Biochemist: The target is a copper(I)-binding protein from Alphaproteobacteria: MTIAKTIFLGAALALASTAASAHDYKVGSLHIVHPWARATAPSAEVGGAYMTIENKGKTADRLLGGSTPIAEKAEVHTMEMVDGVMKMHEVDGGLEIPAGGEASLAPGGYHVMIVGLKQPLKEGERVPLTLKFEKAGSVDVELAIEAFGAKESGKHDHSSMDKSMEKKN

The starting design is a 65-residue minibinder: QSKEYYKELFERALRKEGYLEGYDEVKIAIRIDKEGKVNGAVTLRIDDKIYELILSLSEVLKMLQ

The predicted pose of the binder on its target:
């Protein structure tokens, strides 16, 4: 009788085992897939982070923003064309992650803007970022810092990519 | 107005540093926050690939020095 109660108490701790995976971070019904950011110049003051957020649950949630010890703030931003001018602004009320759906933060769309960097983002490093969700709460992820290929592409672009422009004529 | 000025400033700095060469499309989105800080998102496209730089005005001004 007494021994069986002790065994049941021990089993309750097994529910906390779904923390971080190699590609996936979980909080409630949300899966944060491949959080990454681009490397910055040594004197950079801002950066951008990207990810996919899958909602496996039956209720919508919202990404309200985030925080990181290496910057002053982290905000969710979007871009839109207004009267022929491209503008960037913070997403009012947070970015919705639809029930049973996903939100994509990718170059050219939504991003997490990391503002007031205390150190540059260096290729190959992993940088802590806490994401804050309206319903699921907070989750700690690591940003994989990737090379900025655009300048290298512009200077050292592979011939296969550049040569396709002639075929578009 | 002031966003158009900063867009042109960002574009000039990026062109000076060679970031814009070889792309099919370049888009520059400017944000001036409530504290007056200026930041920009620079989207660079070649074929199906999209690259994005997030830069402060301070960084852009250093490029123009």
């Amino acid at each position: 009788m007494t021994i069986a109660k002790t065994i049941f108490l021990g089993a309750a701790l097994a529910l906390a085992s779904t923390a971080a995976s190699a590609h996936d971070y979980k909080v409630g019904s949300l899966h944060i897939v491949h959080p990454w950011a681009r490397a910055t110049a040594p004197s950079a003051e801002v950066g951008g982070a990207y990810m996919t957020i899958e909602n496996k649950g039956k209720t919508a949630d919202r990404l309200l923003g985030g925080s990181t010890p290496i910057a002053e703030k982290a905000e969710v931003h979007t871009m839109e064309m207004v009267d022929g001018v491209m503008k960037m602004h913070e997403v009012d009320g947070g970015l919705e992650i639809p029930a049973g759906g996903e939100a994509s933060l990718a170059p050219g769309g939504y991003h997490v803007m990391i503002v007031g960097l205390k150190q540059p983002l260096k290729e190959g490093e992993r940088v802590p970022l806490t994401l804050k969700f309206e319903k699921a709460g907070s989750v700690d992820v690591e940003l994989a810092i990737e090379a900025f290929g655009a300048k290298e592409s512009g200077k050292h672009d592979h011939s296969s990519m550049d040569k396709s422009m002639e075929k578009k004529n | 107005q002031s966003k158009e000025y900063y867009k042109e400033l960002f574009e000039r700095a990026l062109r000076k540093e060679g970031y814009l060469e070889g792309y099919d499309e370049v888009k520059i989105a400017i944000r001036i926050d409530k504290e007056g800080k200026v930041n920009g998102a620079v989207t660079l496209r070649i074929d199906d690939k999209i690259y994005e730089l997030i830069l402060s005005l301070s960084e852009v001004l250093k490029m123009l020095q």

Where does it sit?

Structural biologist: Across methionine-rich strands and neighbouring loops, with binder Ile30 forming backbone hydrogen bonds to target Met86 and Met88. Every structure and outcome here is computed, not measured.

Biochemist: Binder Ala29, in strand 1, rests against target Met79, Met86 and Lys87, while binder Leu55 grazes target Val46. Is the p.Ala29Pro, p.Leu55Tyr mutant a poorer binder than the start?

Structural biologist: Yes, far poorer in the prediction, with no reliable placement. Proline may distort the strand beside those backbone bonds, though neither substitution is isolated.

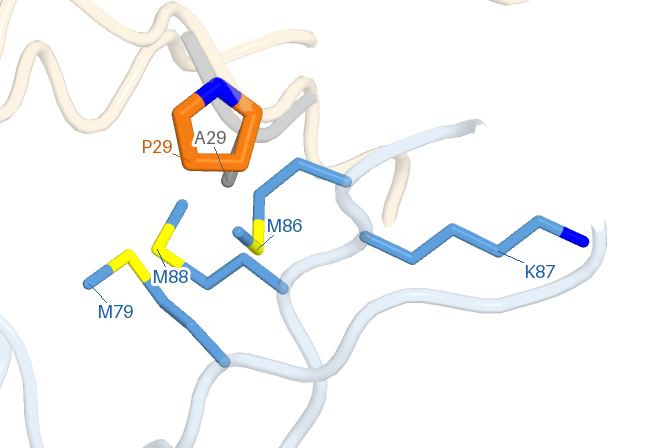
Binder p.Ala29Pro overlaid near target Met79, Met86 and Lys87, with the old side chain gray, the new orange and the target blue. Throughout, dashed lines are the polar contacts of just the one model drawn; some don't hold up in repeat predictions, and the text doesn't count them.

Biochemist: In strand 3, binder Glu52 hydrogen-bonds to target Arg38, Tyr50 and Gly108; binder Ile54 covers target Val46, Gly47, Gly48, His111 and Met113. With p.Glu52Gln and p.Ile54Phe, is binding tightened or loosened?

Structural biologist: Tightened, by the look of the model, making this the current lead. Gln52 keeps the bond to target Tyr50, and Phe54 covers the same patch, perhaps filling the space over the glycines better.

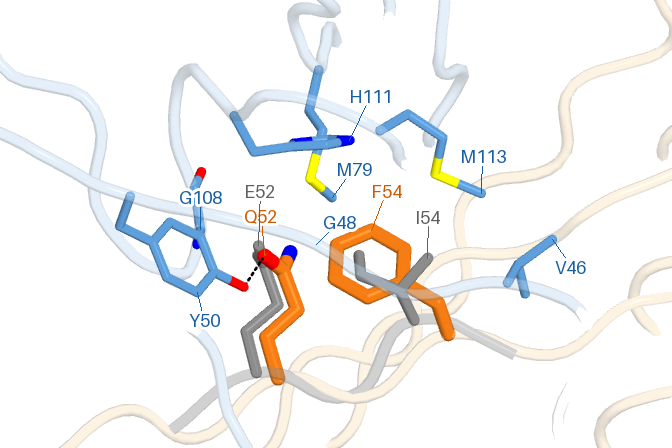
Binder p.Glu52Gln and p.Ile54Phe with target Tyr50, His111 and Met113.

Biochemist: Binder Glu4 brushes target Val85; binder Glu59 touches target Ala44 and hydrogen-bonds to Glu45's backbone. Is p.Glu4Asp with p.Glu59Met likely to gain or lose affinity?

Structural biologist: It is predicted to lose heavily, and no convincing complex emerges. Methionine cannot replace glutamate's hydrogen bond, which may contribute.

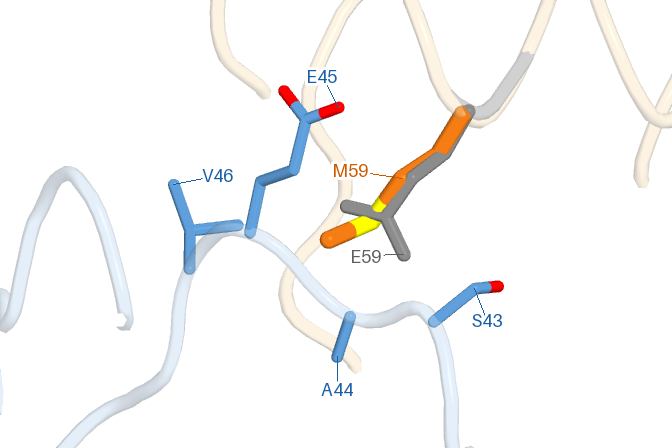
Binder p.Glu59Met overlaid near target Ala44 and Glu45.

Biochemist: Binder Ile28 skims target Met86, and binder Ser56 hydrogen-bonds to target Glu45. Does p.Ile28Val with p.Ser56Glu improve, impair or maintain binding?

Structural biologist: It severely impairs predicted binding, leaving the placement uncertain. Repulsion between the new glutamate and target Glu45 is plausible.

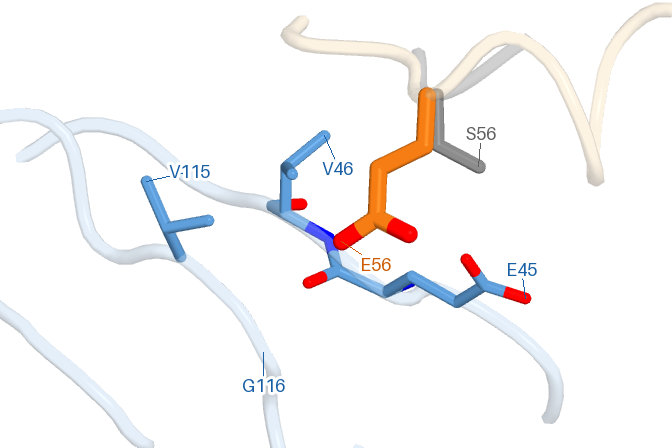
Binder p.Ser56Glu overlaid near target Glu45 and Val46.

Biochemist: Binder Glu17 and Tyr23 lack steady contacts, while Leu53 leans on target Phe148. Do p.Glu17Trp, p.Tyr23Val and p.Leu53Ala make a poorer binder?

Structural biologist: Yes, a much poorer one is predicted, without a dependable pose. Shortening Leu53 may sacrifice hydrophobic packing, but the three effects are inseparable.

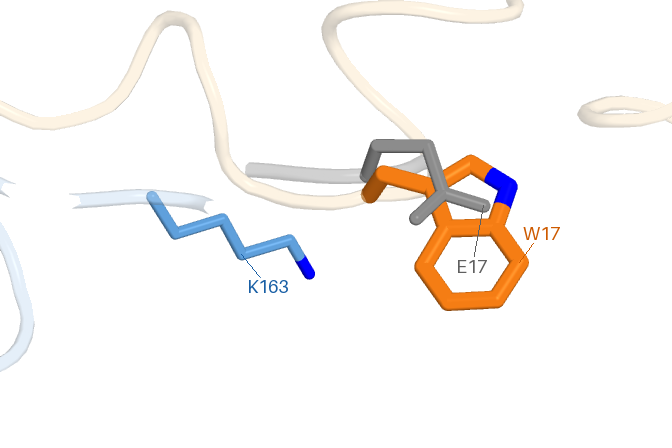
Binder p.Glu17Trp overlaid near target Lys163.

Biochemist: Binder Lys3 just reaches target Lys87, and binder Lys27 lies against target Met86. Do p.Lys3Ala and p.Lys27Asn tighten or loosen binding?

Structural biologist: They tighten it, as modelled, and this becomes the current lead. Ala3 nestles against target Lys87, possibly relieving repulsion between lysines, while Asn27 has no steady partner. Elsewhere, binder Glu17 gains a salt bridge to target Lys168.

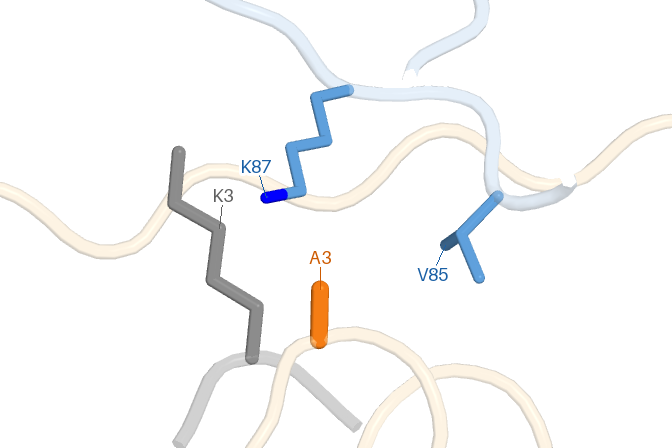
Binder p.Lys3Ala with target Val85 and Lys87.

Biochemist: Binder Tyr23 now hydrogen-bonds to target His158, binder Glu35 has no steady contact, and Phe54 covers the target's glycine patch. Would p.Tyr23Val, p.Glu35Asp and p.Phe54Tyr gain or lose affinity?

Structural biologist: A large loss is expected, with no trustworthy pose. Tyrosine's hydroxyl may be costly to bury on that largely nonpolar patch, though losing Tyr23 could also matter.

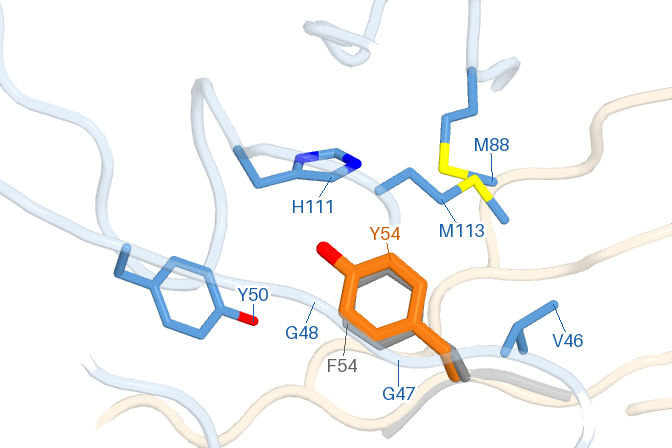
Binder p.Phe54Tyr with target Val46, His111 and Met113.

Biochemist: Binder Glu4 contacts target Val85, and binder Ala29 meets target Met79 and Met86. Estimate the effect of p.Glu4Asp with p.Ala29Ser.

Structural biologist: It likely impairs binding greatly, by the prediction. The binder shifts and loses its bridge to target Lys168, and Asp4 scarcely reaches the valine. Ser29 still meets both methionines, which may suit its hydroxyl poorly.

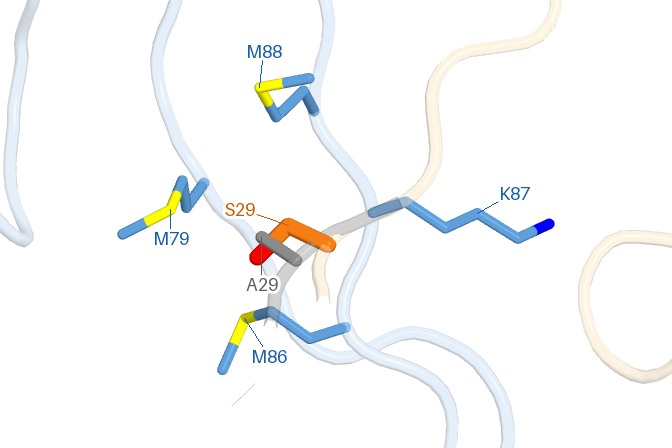
Binder p.Ala29Ser with target Met79 and Met86.

Biochemist: Binder Glu17 bonds to target Ser164 and Lys168; binder Arg31 forms a salt bridge with target Glu75 and lies on His77 and Met88. Is the p.Glu17Gln, p.Arg31Tyr mutant a poorer binder?

Structural biologist: Yes, far poorer computationally, with no clear binding position. Removing both residues' salt bridges together may be too costly.

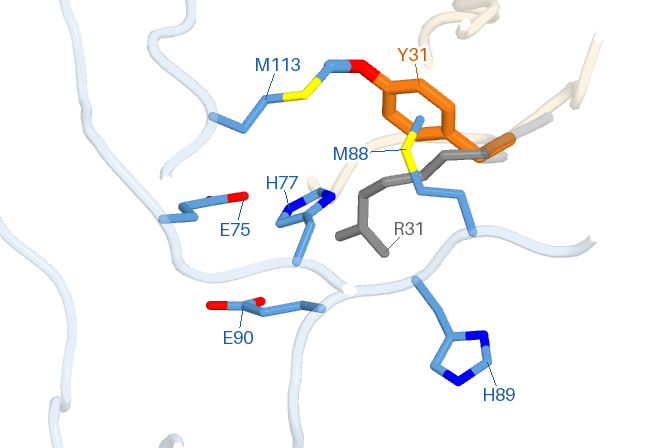
Binder p.Arg31Tyr with target Glu75, His77 and Met88.

Biochemist: Binder Phe54 covers the glycine patch, and binder Glu59 bonds to target Glu45's backbone, close to its like charge. With p.Phe54Tyr and p.Glu59Ser, is binding tightened or loosened?

Structural biologist: Greatly loosened, according to the model, which cannot place it reliably. Any relief of repulsion is insufficient, and tyrosine's hydroxyl is again suspect, though not isolated.

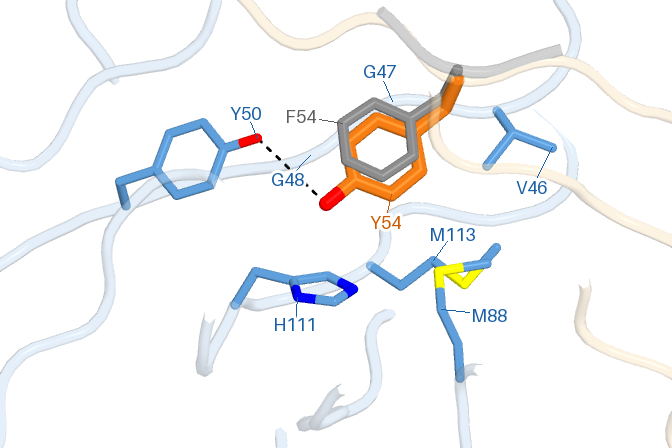
Binder p.Phe54Tyr with target Gly47, Gly48, His111 and Met113.

Biochemist: Binder Ala29 adjoins target Met79 and Met86, and binder Ile46 touches target His156. Is p.Ala29Leu with p.Ile46Leu likely to gain or lose affinity?

Structural biologist: A steep loss is predicted, with no settled complex. Leucine at binder position 29 may crowd the methionines.

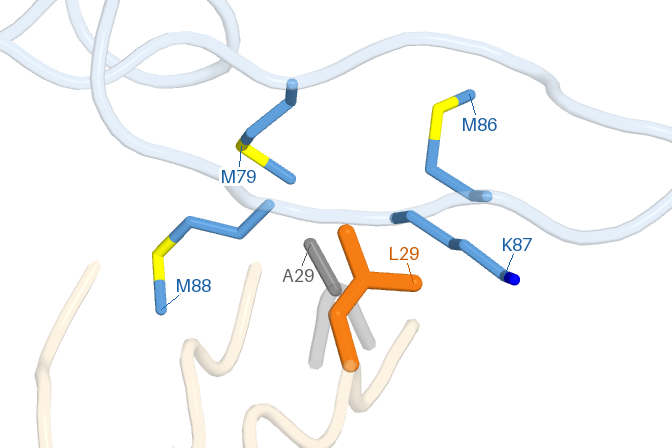
Binder p.Ala29Leu with target Met79, Met86 and Met88.

Biochemist: Binder Glu17 bridges to target Lys168, binder Asn39 in strand 2 touches target Met113, and binder Leu55 grazes target Val46. Do p.Glu17Gln, p.Asn39Tyr and p.Leu55Tyr improve, impair or maintain binding?

Structural biologist: They improve predicted binding, and this becomes the current lead. Gln17 has no steady partner and Tyr55 still only grazes. Binder Tyr39 spreads across target Val46, Met113 and Val115, so its broader hydrophobic contact is the likeliest reason.

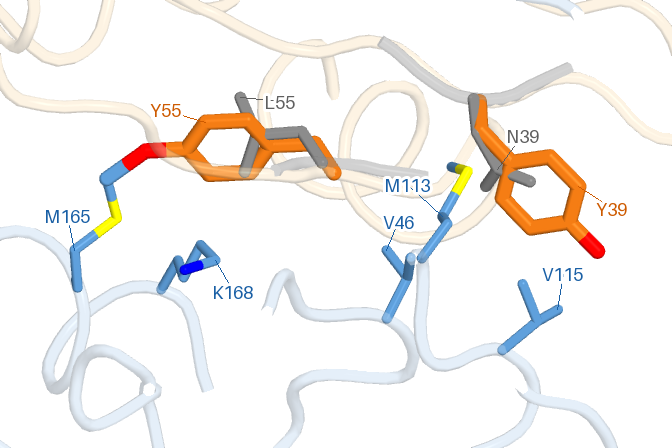
Binder p.Asn39Tyr and p.Leu55Tyr with target Val46, Met113 and Val115.

Biochemist: Binder Asn27 now rests on target Met86, binder Ile46 lacks steady contacts, and Tyr55 skims target Val46. Do p.Asn27Lys, p.Ile46Lys and p.Tyr55Leu make a poorer binder?

Structural biologist: Yes, poorer as modelled. Lys27 only brushes the methionine, Lys46 finds no steady partner, and Leu55 skims the valine. These small contact changes don't explain the loss.

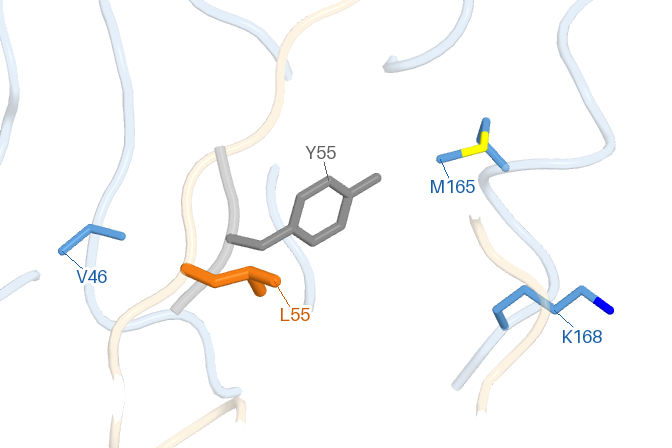
Binder p.Tyr55Leu with target Val46, Met165 and Lys168.

Biochemist: Binder Glu4 contacts target Val85; binder Gln52 hydrogen-bonds to target Tyr50 and Gly108 and lies against Pro107. Do p.Glu4Tyr and p.Gln52Val tighten or loosen binding?

Structural biologist: They loosen it in the prediction, and the binder shifts. Tyr4 and Val52 keep the packing, but valine's side chain cannot hydrogen-bond, a plausible cause. Binder Phe54 also loses target Met113.

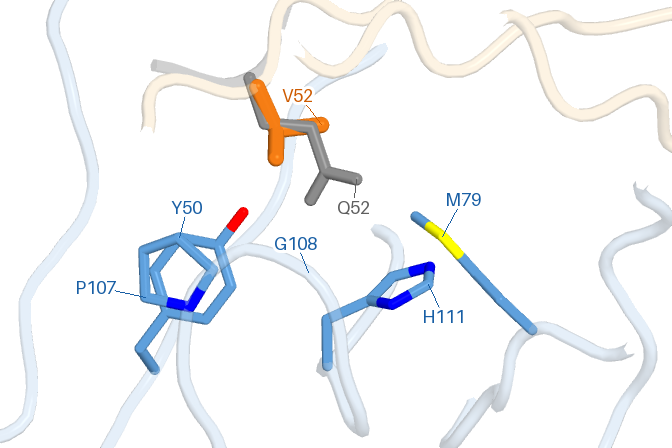
Binder p.Gln52Val with target Tyr50, Pro107 and Gly108.

Biochemist: Binder Ala3 touches target Lys87, and binder Arg31 bridges to target Glu75. Would p.Ala3Leu with p.Arg31Tyr gain or lose affinity?

Structural biologist: Likely neither; predicted affinity holds, and the current lead stays. Leu3 adds target Val85, while Tyr31 hydrogen-bonds to target Glu75 and covers His77, Met88 and Met113. Those contacts, and binder Asp33 pairing with target Lys73, may offset the lost salt bridge.

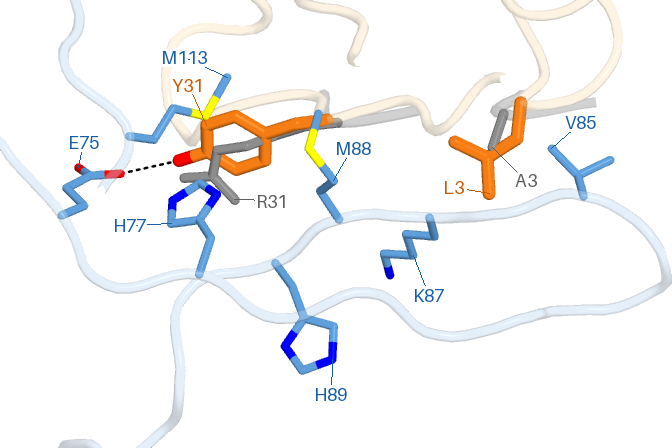
Binder p.Arg31Tyr and p.Ala3Leu with target Glu75, His77, Val85 and Lys87.

Biochemist: Binder Tyr19 bonds to target Ser164, binder Gln52 to target Tyr50 and Gly108, and binder Phe54 covers the glycine patch. Estimate the effect of p.Tyr19Ile, p.Gln52Glu and p.Phe54Pro.

Structural biologist: They are expected to impair binding. Ile19 has no steady partner, while Glu52 keeps its bonds and adds target His111. Pro54 reaches only target Val46 and Gly47, so reduced coverage may contribute.

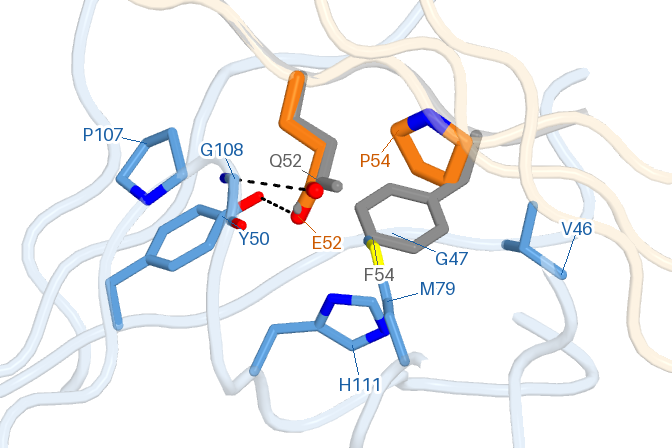
Binder p.Gln52Glu and p.Phe54Pro with target Val46, Gly47, Tyr50 and His111.

Biochemist: Binder Ile30 pairs its backbone with target Met86 and Met88, and binder Ala41 sits against the latter. Is the p.Ile30Ala, p.Ala41Glu mutant a poorer binder?

Structural biologist: Yes, far poorer by prediction, with no credible placement. Glutamate may bury a charge against methionine, and alanine may weaken the pairing strand.

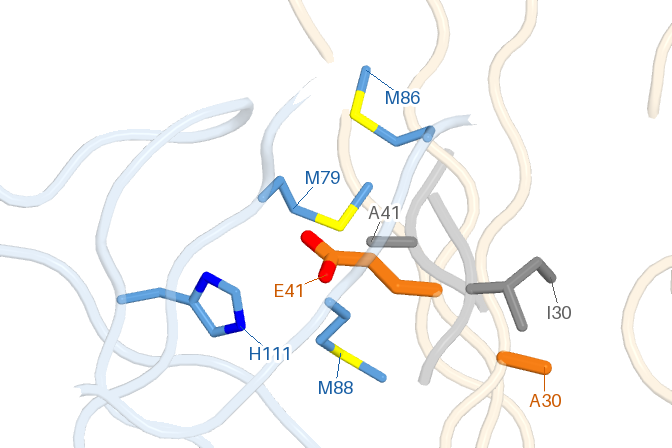
Binder p.Ala41Glu and p.Ile30Ala with target Met79, Met86 and Met88.

Biochemist: Which design is best overall?

Structural biologist: The one carrying p.Lys3Ala, p.Glu17Gln, p.Lys27Asn, p.Asn39Tyr, p.Glu52Gln, p.Ile54Phe and p.Leu55Tyr, predicted to bind far better than the start: QSAEYYKELFERALRKQGYLEGYDEVNIAIRIDKEGKVYGAVTLRIDDKIYQLFYSLSEVLKMLQ

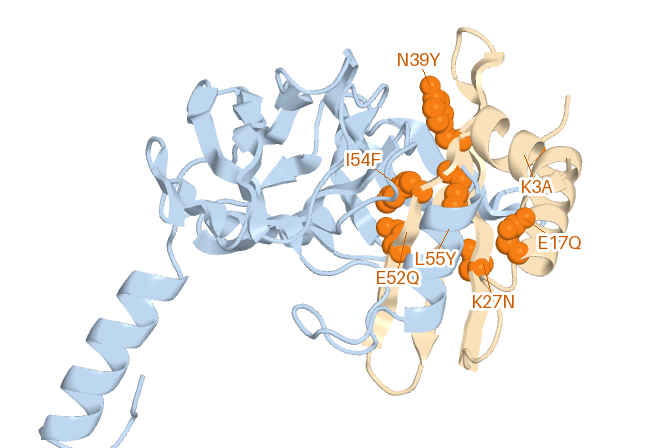
The final complex, with the target pale blue, the binder pale orange and side chains that differ from the start as orange spheres.

Biochemist: What does this target want from a binder?

Structural biologist: Substitutions come in groups, so each preference is an inference. The predictions favor backbone pairing at binder Ile30, with small alanines at 29 and 41 against the target's methionines. They favor binder Phe54 over the glycine patch, Tyr39 on the neighbouring hydrophobic surface, and Leu53 against target Phe148. Binder positions 31, 52 and 56 suit polar partners for target Glu75, Tyr50 and Glu45 respectively, and position 3 an uncharged side chain. They disfavor mutants with proline, serine or leucine at binder position 29, tyrosine or proline at 54, valine at 52, or glutamate at 41 or 56.